The target was a DUF4279 domain-containing protein from Betaproteobacteria.

Target sequence: MQPSVRYDDEYATCVSTFVWLRVMSETLEPDSVTRRLHVQPTRTQLRGALPAPNSKYPYKYSGWFLESDGQVQSRDARRHLDWLLSQLTGKGKVFAELMAEGNKVDVCCKWESVGQGGPLLSPPQLEGLAQLGLELWFDVYFAGQDGVV

Starting minibinder: MARLSAEDRALLRKFRRGKNLTFPPSPHPLSPSSLTEDEIREIVGMFFTPEEEARFFRLVARGVRL

Predicted starting complex, target first:
């Protein structure tokens, strides 16, 4: 067994990145997700509630979220994913049940690039997602023309 | 073309987060790449103060990608 490549927390093509697990539906009770996973979310929302007192529109969907943003400081998506996956070990059956109940369940990787390049994923991250039965999608933005730091 | 300020970039990030809290993932992740004007105004109405809204729509008028 070889050790995995070290994280590159200053990954050069990344402006910012984070990952989040999302569980959403019109009927979801977020506290049920907390109980079934034994994991506290970083954010929840209820359909019909106002996001803020002055909001013109209520949330359209209830949601339970576990977000690496504000929890992990790294430009390496693998560190964000490992943070997420370490909390979810063995929970694949819970996610399958949540999906069968009509919830949308996925992992999103928000990736803001300087203009080219994308996140590196290594086999441990891919294996962890596969064992949980979770799709990963990328929400990608390009900032290089707009705001070089 | 003028660079976006840090405040402008933060406002775009706020919009994009609001989008993902409002619309669950599509089975085609590329299909919601073109939000309608009504969808944009809904997200803005959910999450922005009037001052943020005014600044945001000035960015949209400049052709900034959402």
């Amino acid at each position: 067994m070889q050790p995995s490549v070290r994280y590159d927390d200053e990954y050069a093509t990344c402006v910012s990145t984070f990952v989040w697990l999302r569980v959403m539906s019109e009927t979801l009770e977020p506290d049920s997700v907390t109980r079934r996973l034994h994991v506290q979310p970083t954010r929840t929302q209820l359909r019909g509630a106002l996001p803020a007192p002055n909001s013109k529109y209520p949330y359209k969907y209830s949601g339970w979220f576990l977000e690496s943003d504000g929890q992990v400081q790294s430009r390496d998506a693998r560190r964000h994913l490992d943070w997420l996956l370490s909390q979810l070990t063995g929970k694949g059956k819970v996610f399958a049940e949540l999906m069968a109940e009509g919830n949308k369940v996925d992992v999103c990787c928000k990736w803001e690039s300087v203009g080219q390049g994308g996140p590196l994923l290594s086999p441990p991250q891919l294996e962890g997602l596969a064992q949980l039965g979770l799709e990963l999608w990328f929400d990608v933005y390009f900032a290089g023309q707009d705001g070089v730091v | 073309m003028a660079r976006l300020s840090a405040e402008d970039r933060a406002l775009l990030r706020k919009f994009r987060r609001g989008k993902n809290l409002t619309f669950p993932p599509s089975p085609h992740p590329l299909s919601p790449s073109s939000l309608t004007e009504d969808e944009i105004r809904e997200i803005v109405g959910m999450f922005f103060t009037p001052e943020e809204e005014a600044r945001f729509f000035r960015l949209v008028a400049r052709g900034v990608r959402l």

All structures and binding outcomes here were predicted by a model, and experiments might tell a different story.

## Trial 1: R13H/F23V/L66E

Binder R13, on helix 1, formed a salt bridge with target E112 while sitting near the like-charged K110. Two binder loop residues made only glancing contact: F23 with target R22 and K60, and L66 with target Y141.

The variant underperformed the starting design in silico and was dropped. H13 only brushed target K110 and E112, V23 grazed target R22, and E66 found no steady partner. Histidine is shorter than arginine and mostly uncharged, so the lost salt bridge was a plausible cause, though the three swaps could not be separated.

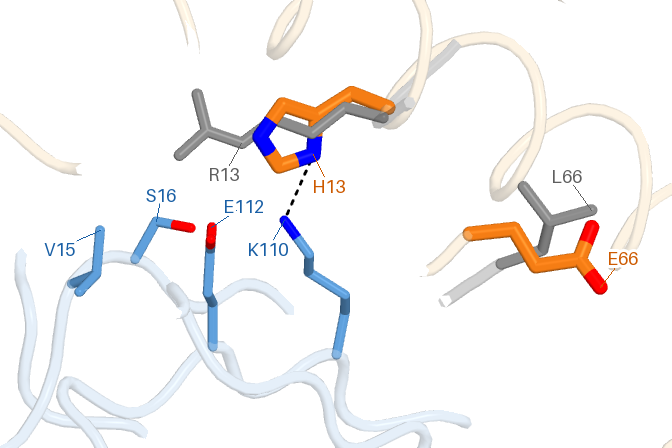
R13H and L66E with target V15, S16, K110 and E112, showing old side chains in gray, new ones in orange and target residues in blue. Here and below, any dashes link polar atoms that lie close in one sampled model; some don't hold up in repeat predictions, and the text doesn't count them.

## Trial 2: R13L/E42W/M46Y

Besides R13, the partner of target E112, this trial changed two residues on binder helix 2. E42 lay against target Y57 and paired with K60. M46 nestled among target P51, Y57 and Y59 and made a backbone hydrogen bond to S55.

Predicted affinity fell sharply, and the model could not place the binder reliably, leaving no new contacts to read. Removing two salt-bridging side chains while crowding two aromatics against one target loop may have been too much.

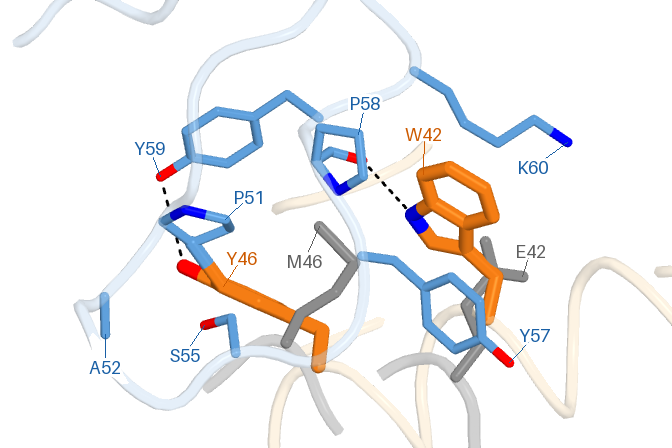
M46Y and E42W with target P51, S55, Y57, Y59 and K60.

## Trial 3: F23Y

This swap added a hydroxyl to F23, the binder loop residue that skimmed target R22 and K60.

Predicted binding was essentially unchanged, so the starting design remained the incumbent. Y23 just reached target K60, and binder P25 lost its contact with target D106. The ring was only loosely engaged, which probably left the hydroxyl little to do.

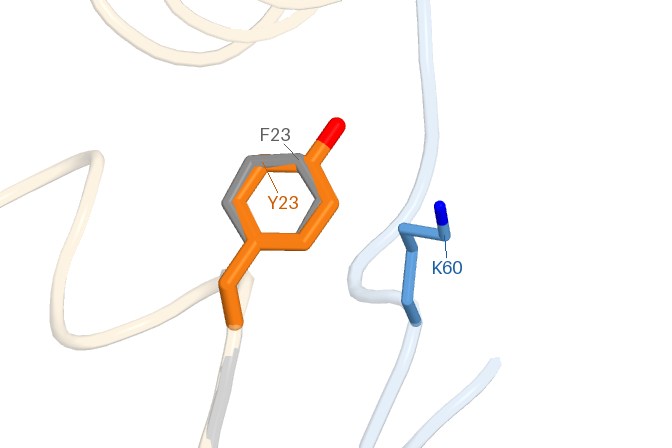
F23Y beside target K60.

## Trial 4: F47N

F47, on binder helix 2, rested against P51 and Y59 in a target loop.

With asparagine there, the design was predicted to bind far worse, and no dependable pose emerged. As this was a lone swap, the loss could be assigned to position 47. Proline and tyrosine rings offer a good surface for a phenyl group, which a small polar amide probably could not cover. F47 may also have supported the binder's own fold.

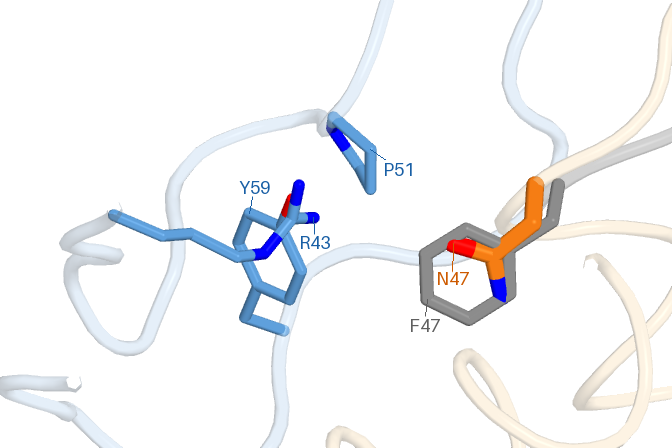
F47N with target R43, P51 and Y59.

## Trial 5: R3K/R16K/E53Q

Near the binder's N-terminus, R3 lightly touched target D146 and V148. R16 on helix 1 leaned on target Y141, and E53 on helix 3 formed a salt bridge with target K56.

Conservative as the swaps looked, the variant badly underperformed in silico and had no trustworthy pose. Glutamine lacks the charge to pair with target K56, and lysine lacks arginine's flat guanidinium group. Either difference could have mattered, but neither was isolated.

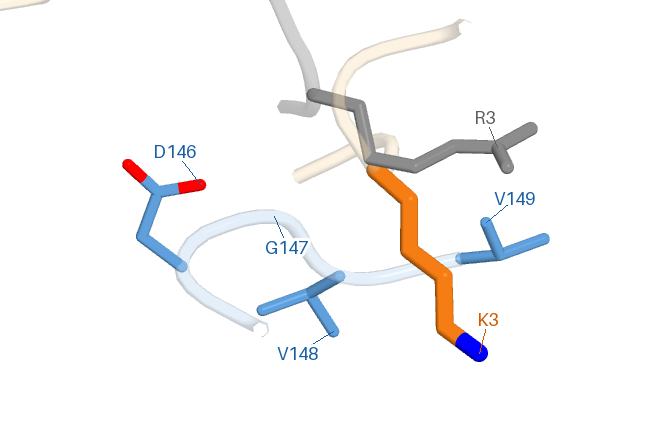
R3K with target D146, G147, V148 and V149.

## Trial 6: P27D

P27 sat in the binder loop following helix 1 and had no lasting contact with the target.

Predicted affinity rose, and this variant became the incumbent. D27 made no steady contact either, but its neighbors did more: binder F23 gained a backbone hydrogen bond to target R22, and binder P24 now packed against target M24 and K104. Releasing one proline's backbone constraint may have let the loop settle onto the target's strands.

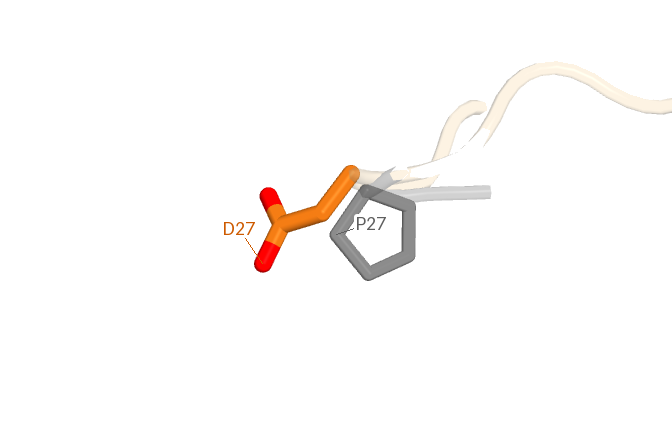
P27D, with no target residue close enough to be drawn.

## Trial 7: F23Y

The tyrosine swap came up again, this time on the P27D background, where binder F23 made a backbone hydrogen bond to target R22.

The variant was level with the incumbent in silico and was not kept. Y23 preserved the hydrogen bond, as might be expected of an interaction that did not rely on the tip of the ring.

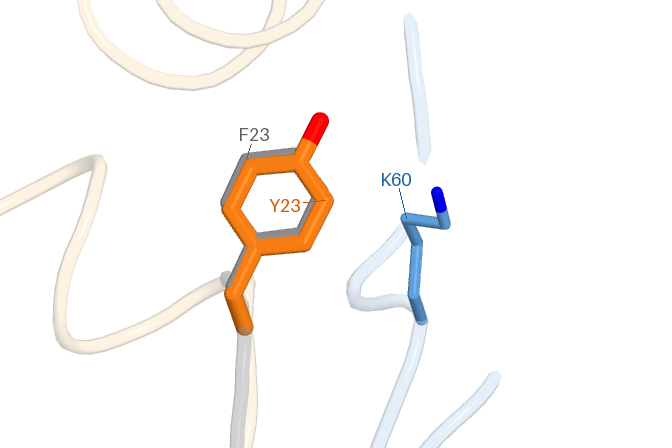
F23Y in the P27D design, beside target K60.

## Trial 8: F23Y/H28P/S31T

All three swaps lay in the same binder loop. F23 had its backbone bond to target R22, while H28 and S31 had no regular partners on the target.

The combination outperformed the incumbent in silico and replaced it, with all three swaps carried forward alongside P27D. Y23 kept the backbone bond and also packed against target K60, whereas P28 and T31 made no steady contact. Since F23Y alone had been neutral, the gain seemed to need at least one of the other swaps. Proline and beta-branched threonine both restrict the backbone and may have steadied the loop.

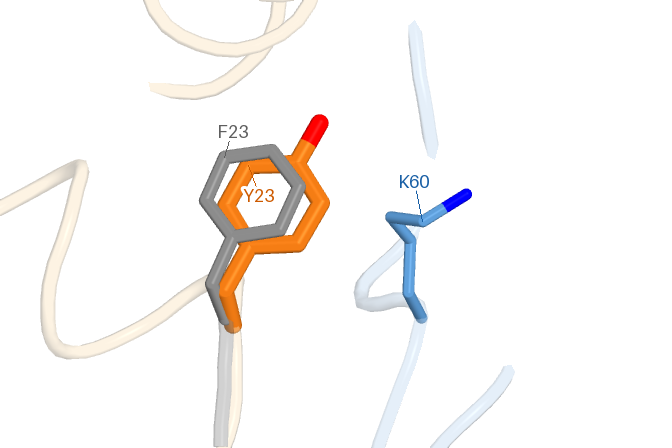
F23Y, from the triple swap, beside target K60.

## Trial 9: K19G/L21F/R65L

In the incumbent, K19 on binder helix 1 formed a salt bridge with target D139. Nearby L21 sat against target W20, R43 and F65, with a backbone hydrogen bond to Q45. Binder R65, near the C-terminus, had no steady partner.

This design was predicted to bind much worse. F21 retained all of leucine's contacts and L65 brushed target V149, but G19 lost hold of the target, and binder Y23 lost its bond to target R22. K19G was a reasonable but unproven suspect, as glycine both removed a charge pair and tends to loosen helices.

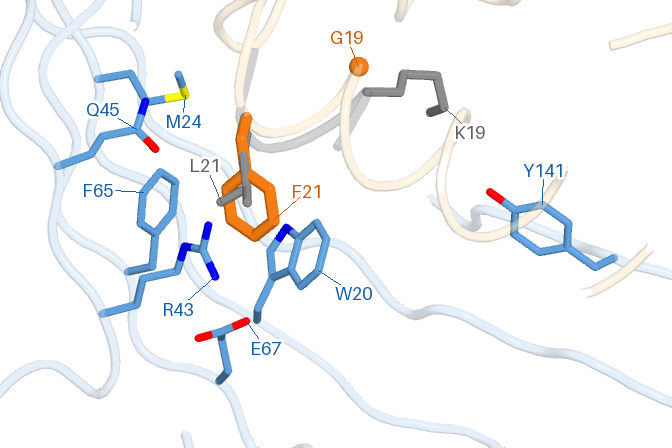
L21F and K19G with target W20, R43, Q45, F65, E67 and Y141.

## Trial 10: L4H/R13H/F47M

These swaps were spread across the binder. L4 packed against target D146, R13 paired with target E112, and F47 covered target P51 and Y59.

The result was a steep drop in predicted affinity. H4 and M47 had no stable contacts, and H13 merely grazed target F18 and K110. Binder R9 switched its salt bridge from target D146 to E112, and binder P25 lost target M24 and V105. Methionine's failure to keep F47's contacts hinted that hydrophobicity alone was insufficient there, although the other swaps clouded the comparison.

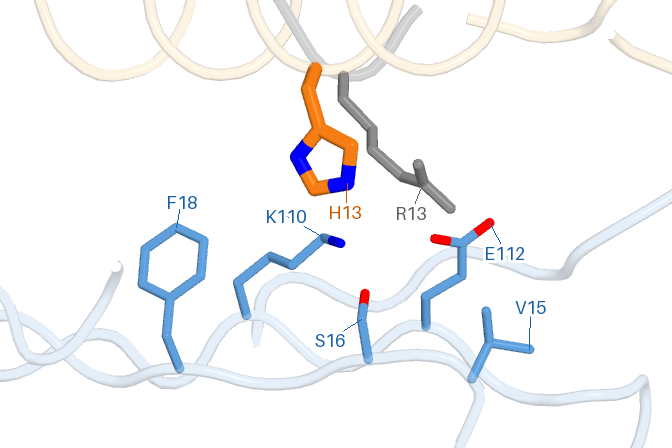
R13H with target V15, S16, F18, K110 and E112.

## Trial 11: L21Y

Binder L21 occupied the patch formed by target W20, R43 and F65, its backbone hydrogen-bonded to Q45.

Predicted affinity held steady, and the incumbent stayed. Y21 kept those interactions and added a hydrogen bond to target E67. Binder R17 gained a salt bridge with target D69, while binder T22 lost contact with target K60. The patch apparently had room for a ring, but extra polar contacts may only have repaid the cost of displacing water.

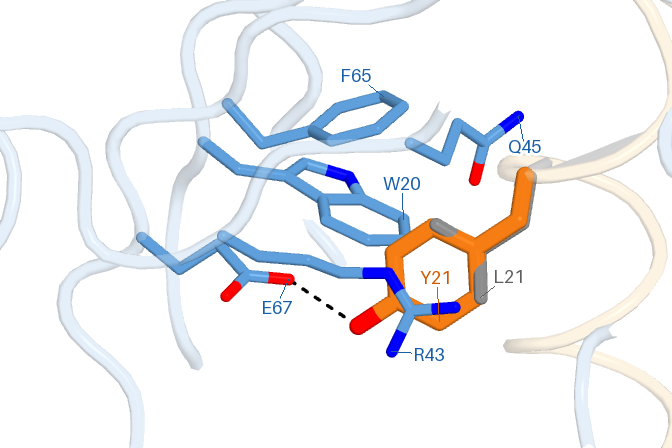
L21Y with target W20, R43, Q45, F65 and E67.

## Trial 12: M1R

The binder's first residue, M1, lay against V149 at the target's C-terminus.

The swap made no real difference in silico and was set aside. R1 only skimmed target Q145, and the salt bridge from binder R9 to target D146 disappeared. Chain ends are often mobile, and these peripheral contacts probably contributed little.

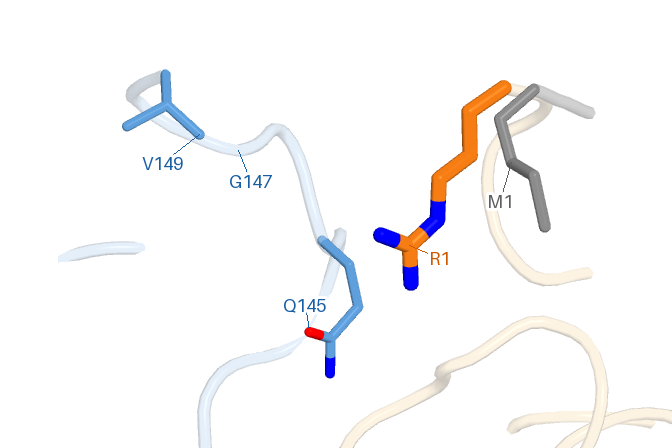
M1R with target Q145, G147 and V149.

## Trial 13: M1Q/L4F/R65E

Both ends of the binder changed here. M1 had touched target V149 and L4 target D146, while R65 had no consistent target contact.

The variant underperformed in silico by a wide margin. Q1 grazed target Q145 and D146, F4 grazed target A143, and E65 stayed unengaged. Farther away, binder K19 lost its salt bridge to target D139, Y23 its bond to target R22, and P25 its contact with target M24. Since position 1 had tolerated arginine, the bulkier residue at 4 or the charge reversal at 65 seemed likelier to have disturbed the fit.

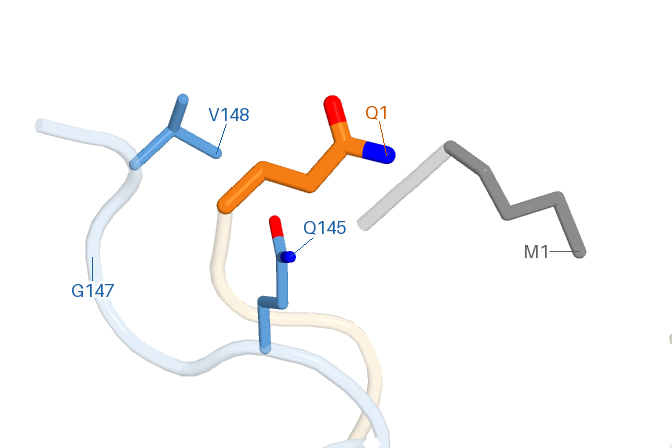
M1Q with target Q145, G147 and V148, the old binder laid onto the new pose.

## Trial 14: R16Q

R16, on binder helix 1, packed against the ring of target Y141.

The glutamine variant was predicted to bind about as well as the incumbent, which was retained. Q16 still touched target Y141 and added packing and a hydrogen bond with target K110, while binder R9 lost target D146 and binder M46 lost target K60. Position 16 therefore seemed not to need a positive charge, and a neutral amide was a reasonable neighbor for the target's lysine.

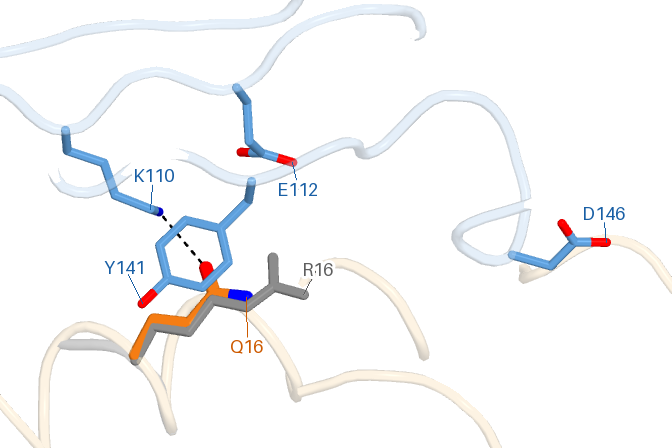
R16Q with target K110, E112, Y141 and D146.

## Trial 15: P29I

P29, in the binder loop after helix 1, sat against target W137.

This single swap sent predicted affinity down sharply. I29 made no lasting contact. Binder P25 picked up target W137 but lost target R22, and binder Y23 lost its backbone bond to that same arginine. Proline probably did two jobs that isoleucine could not, fitting against the tryptophan ring and holding the loop in register.

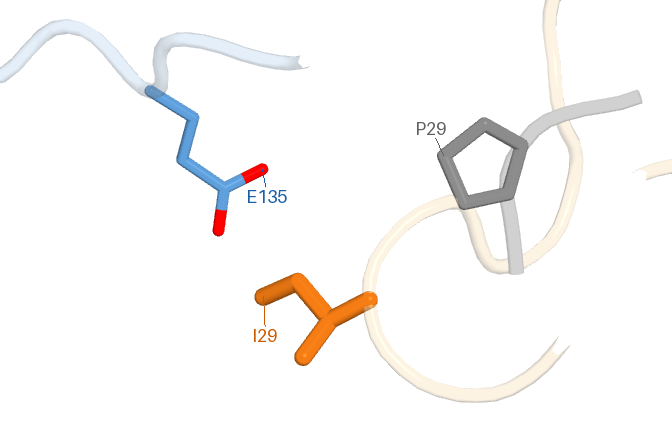
P29I with target E135, the old binder laid onto the new pose.

## Trial 16: K19M/N20Y/P28E

On binder helix 1, K19 paired with target D139. N20 hydrogen-bonded to that aspartate too, packed against target W20, and made a backbone bond to target R22. Binder P28 had no steady target contact.

The trio was predicted to bind worse. Y20 preserved asparagine's interactions and added packing with target W137 and D139, but M19 and E28 were unengaged, and binder P25 lost target M24. The missing lysine charge or a looser loop could have outweighed the added packing, so N20Y could not be judged by itself.

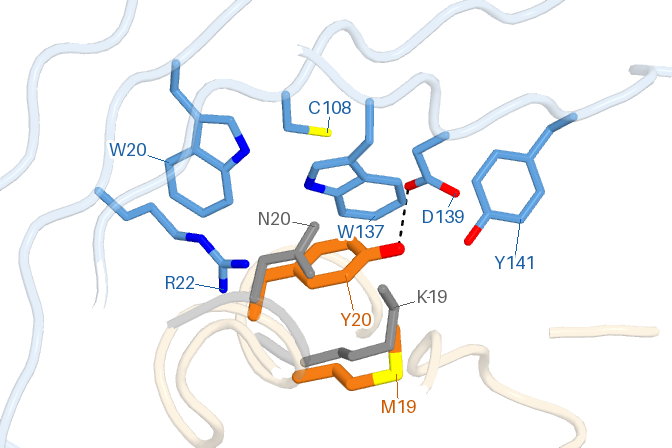
N20Y and K19M with target W20, R22, C108, W137, D139 and Y141.

## Trial 17: P32F

Farther along the binder loop, P32 rested on target Y141.

Phenylalanine underperformed proline in silico. F32 had no persistent target contact, and the link between binder R9 and target D146 was lost, though that had also happened in neutral trials. The likelier explanation was that a compact, rigid ring suited this spot, while the larger side chain could not settle against the tyrosine.

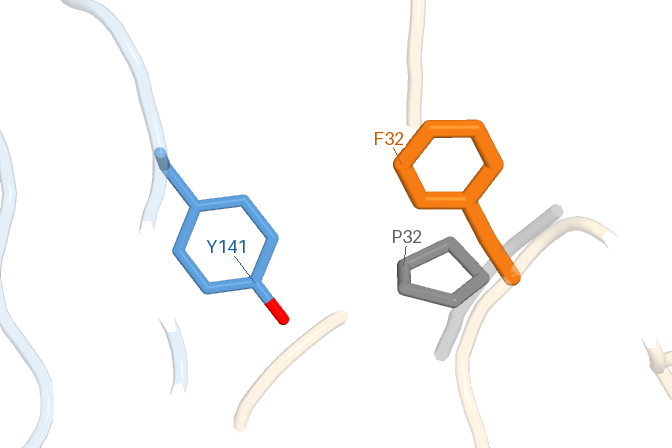
P32F beside target Y141.

## Trial 18: L4K/Y23H/P24V

Binder L4 touched target D146. In the loop after helix 1, Y23 bonded through its backbone to target R22 and lay against K60, while binder P24 fitted against target M24, Y61 and K104.

Predicted affinity plunged, and the model found no convincing pose. Replacing P24 may have cost both packing and loop shape, but the swaps at 4 and 23 could also have been responsible.

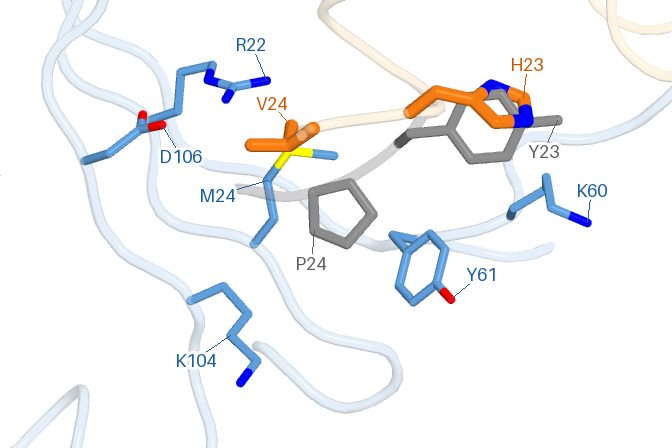
P24V and Y23H with target R22, M24, K60, Y61, K104 and D106, the variant laid onto the earlier design's pose.

## The final design and what the target favored

The best design came from trial 8 and carried F23Y/P27D/H28P/S31T. It far outperformed the starting minibinder in silico, with a confidently modelled interface.

Final sequence: MARLSAEDRALLRKFRRGKNLTYPPSDPPLTPSSLTEDEIREIVGMFFTPEEEARFFRLVARGVRL

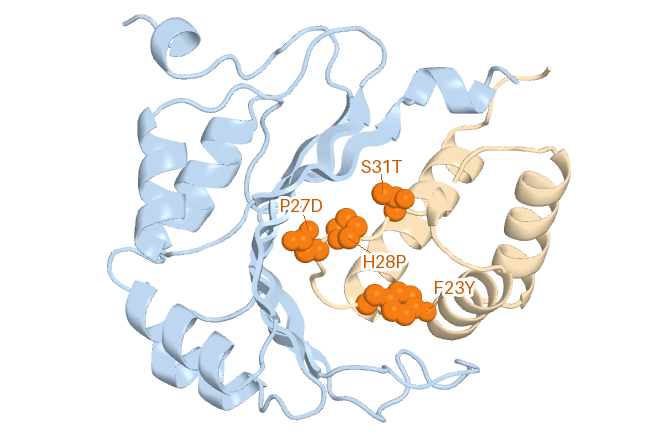
The whole final complex, with the target pale blue, the binder pale orange and side chains that differ from the start as orange spheres.

The predictions favored a well-shaped loop after binder helix 1. Three of the four retained swaps had no steady target contact and probably helped, if at all, through conformation. That loop set P24 and P25 against the target's strands around R22, M24 and K104, P29 against target W137, and P32 against target Y141. Single swaps supported keeping proline at 29 and 32, and keeping F47 on target P51 and Y59. Beside F47, binder M46 supplied further hydrophobic packing.

On helix 1, the modelled interface used a hydrogen-bonding residue at 20 for target D139, and leucine or tyrosine at 21 for target W20, R43 and F65. Binder R13, R17, K19, E42 and E53 paired with target E112, E67, D139, K60 and K56, respectively. Those charges looked worth preserving, as did binder L4, although R17 was never varied and the others changed only in groups.

Binder positions 1 and 16 each tolerated a substitution without a predicted gain. The changes to avoid were a small polar residue at 47, larger hydrophobics in place of the prolines at 29 and 32, and, less certainly, combinations that removed salt bridges.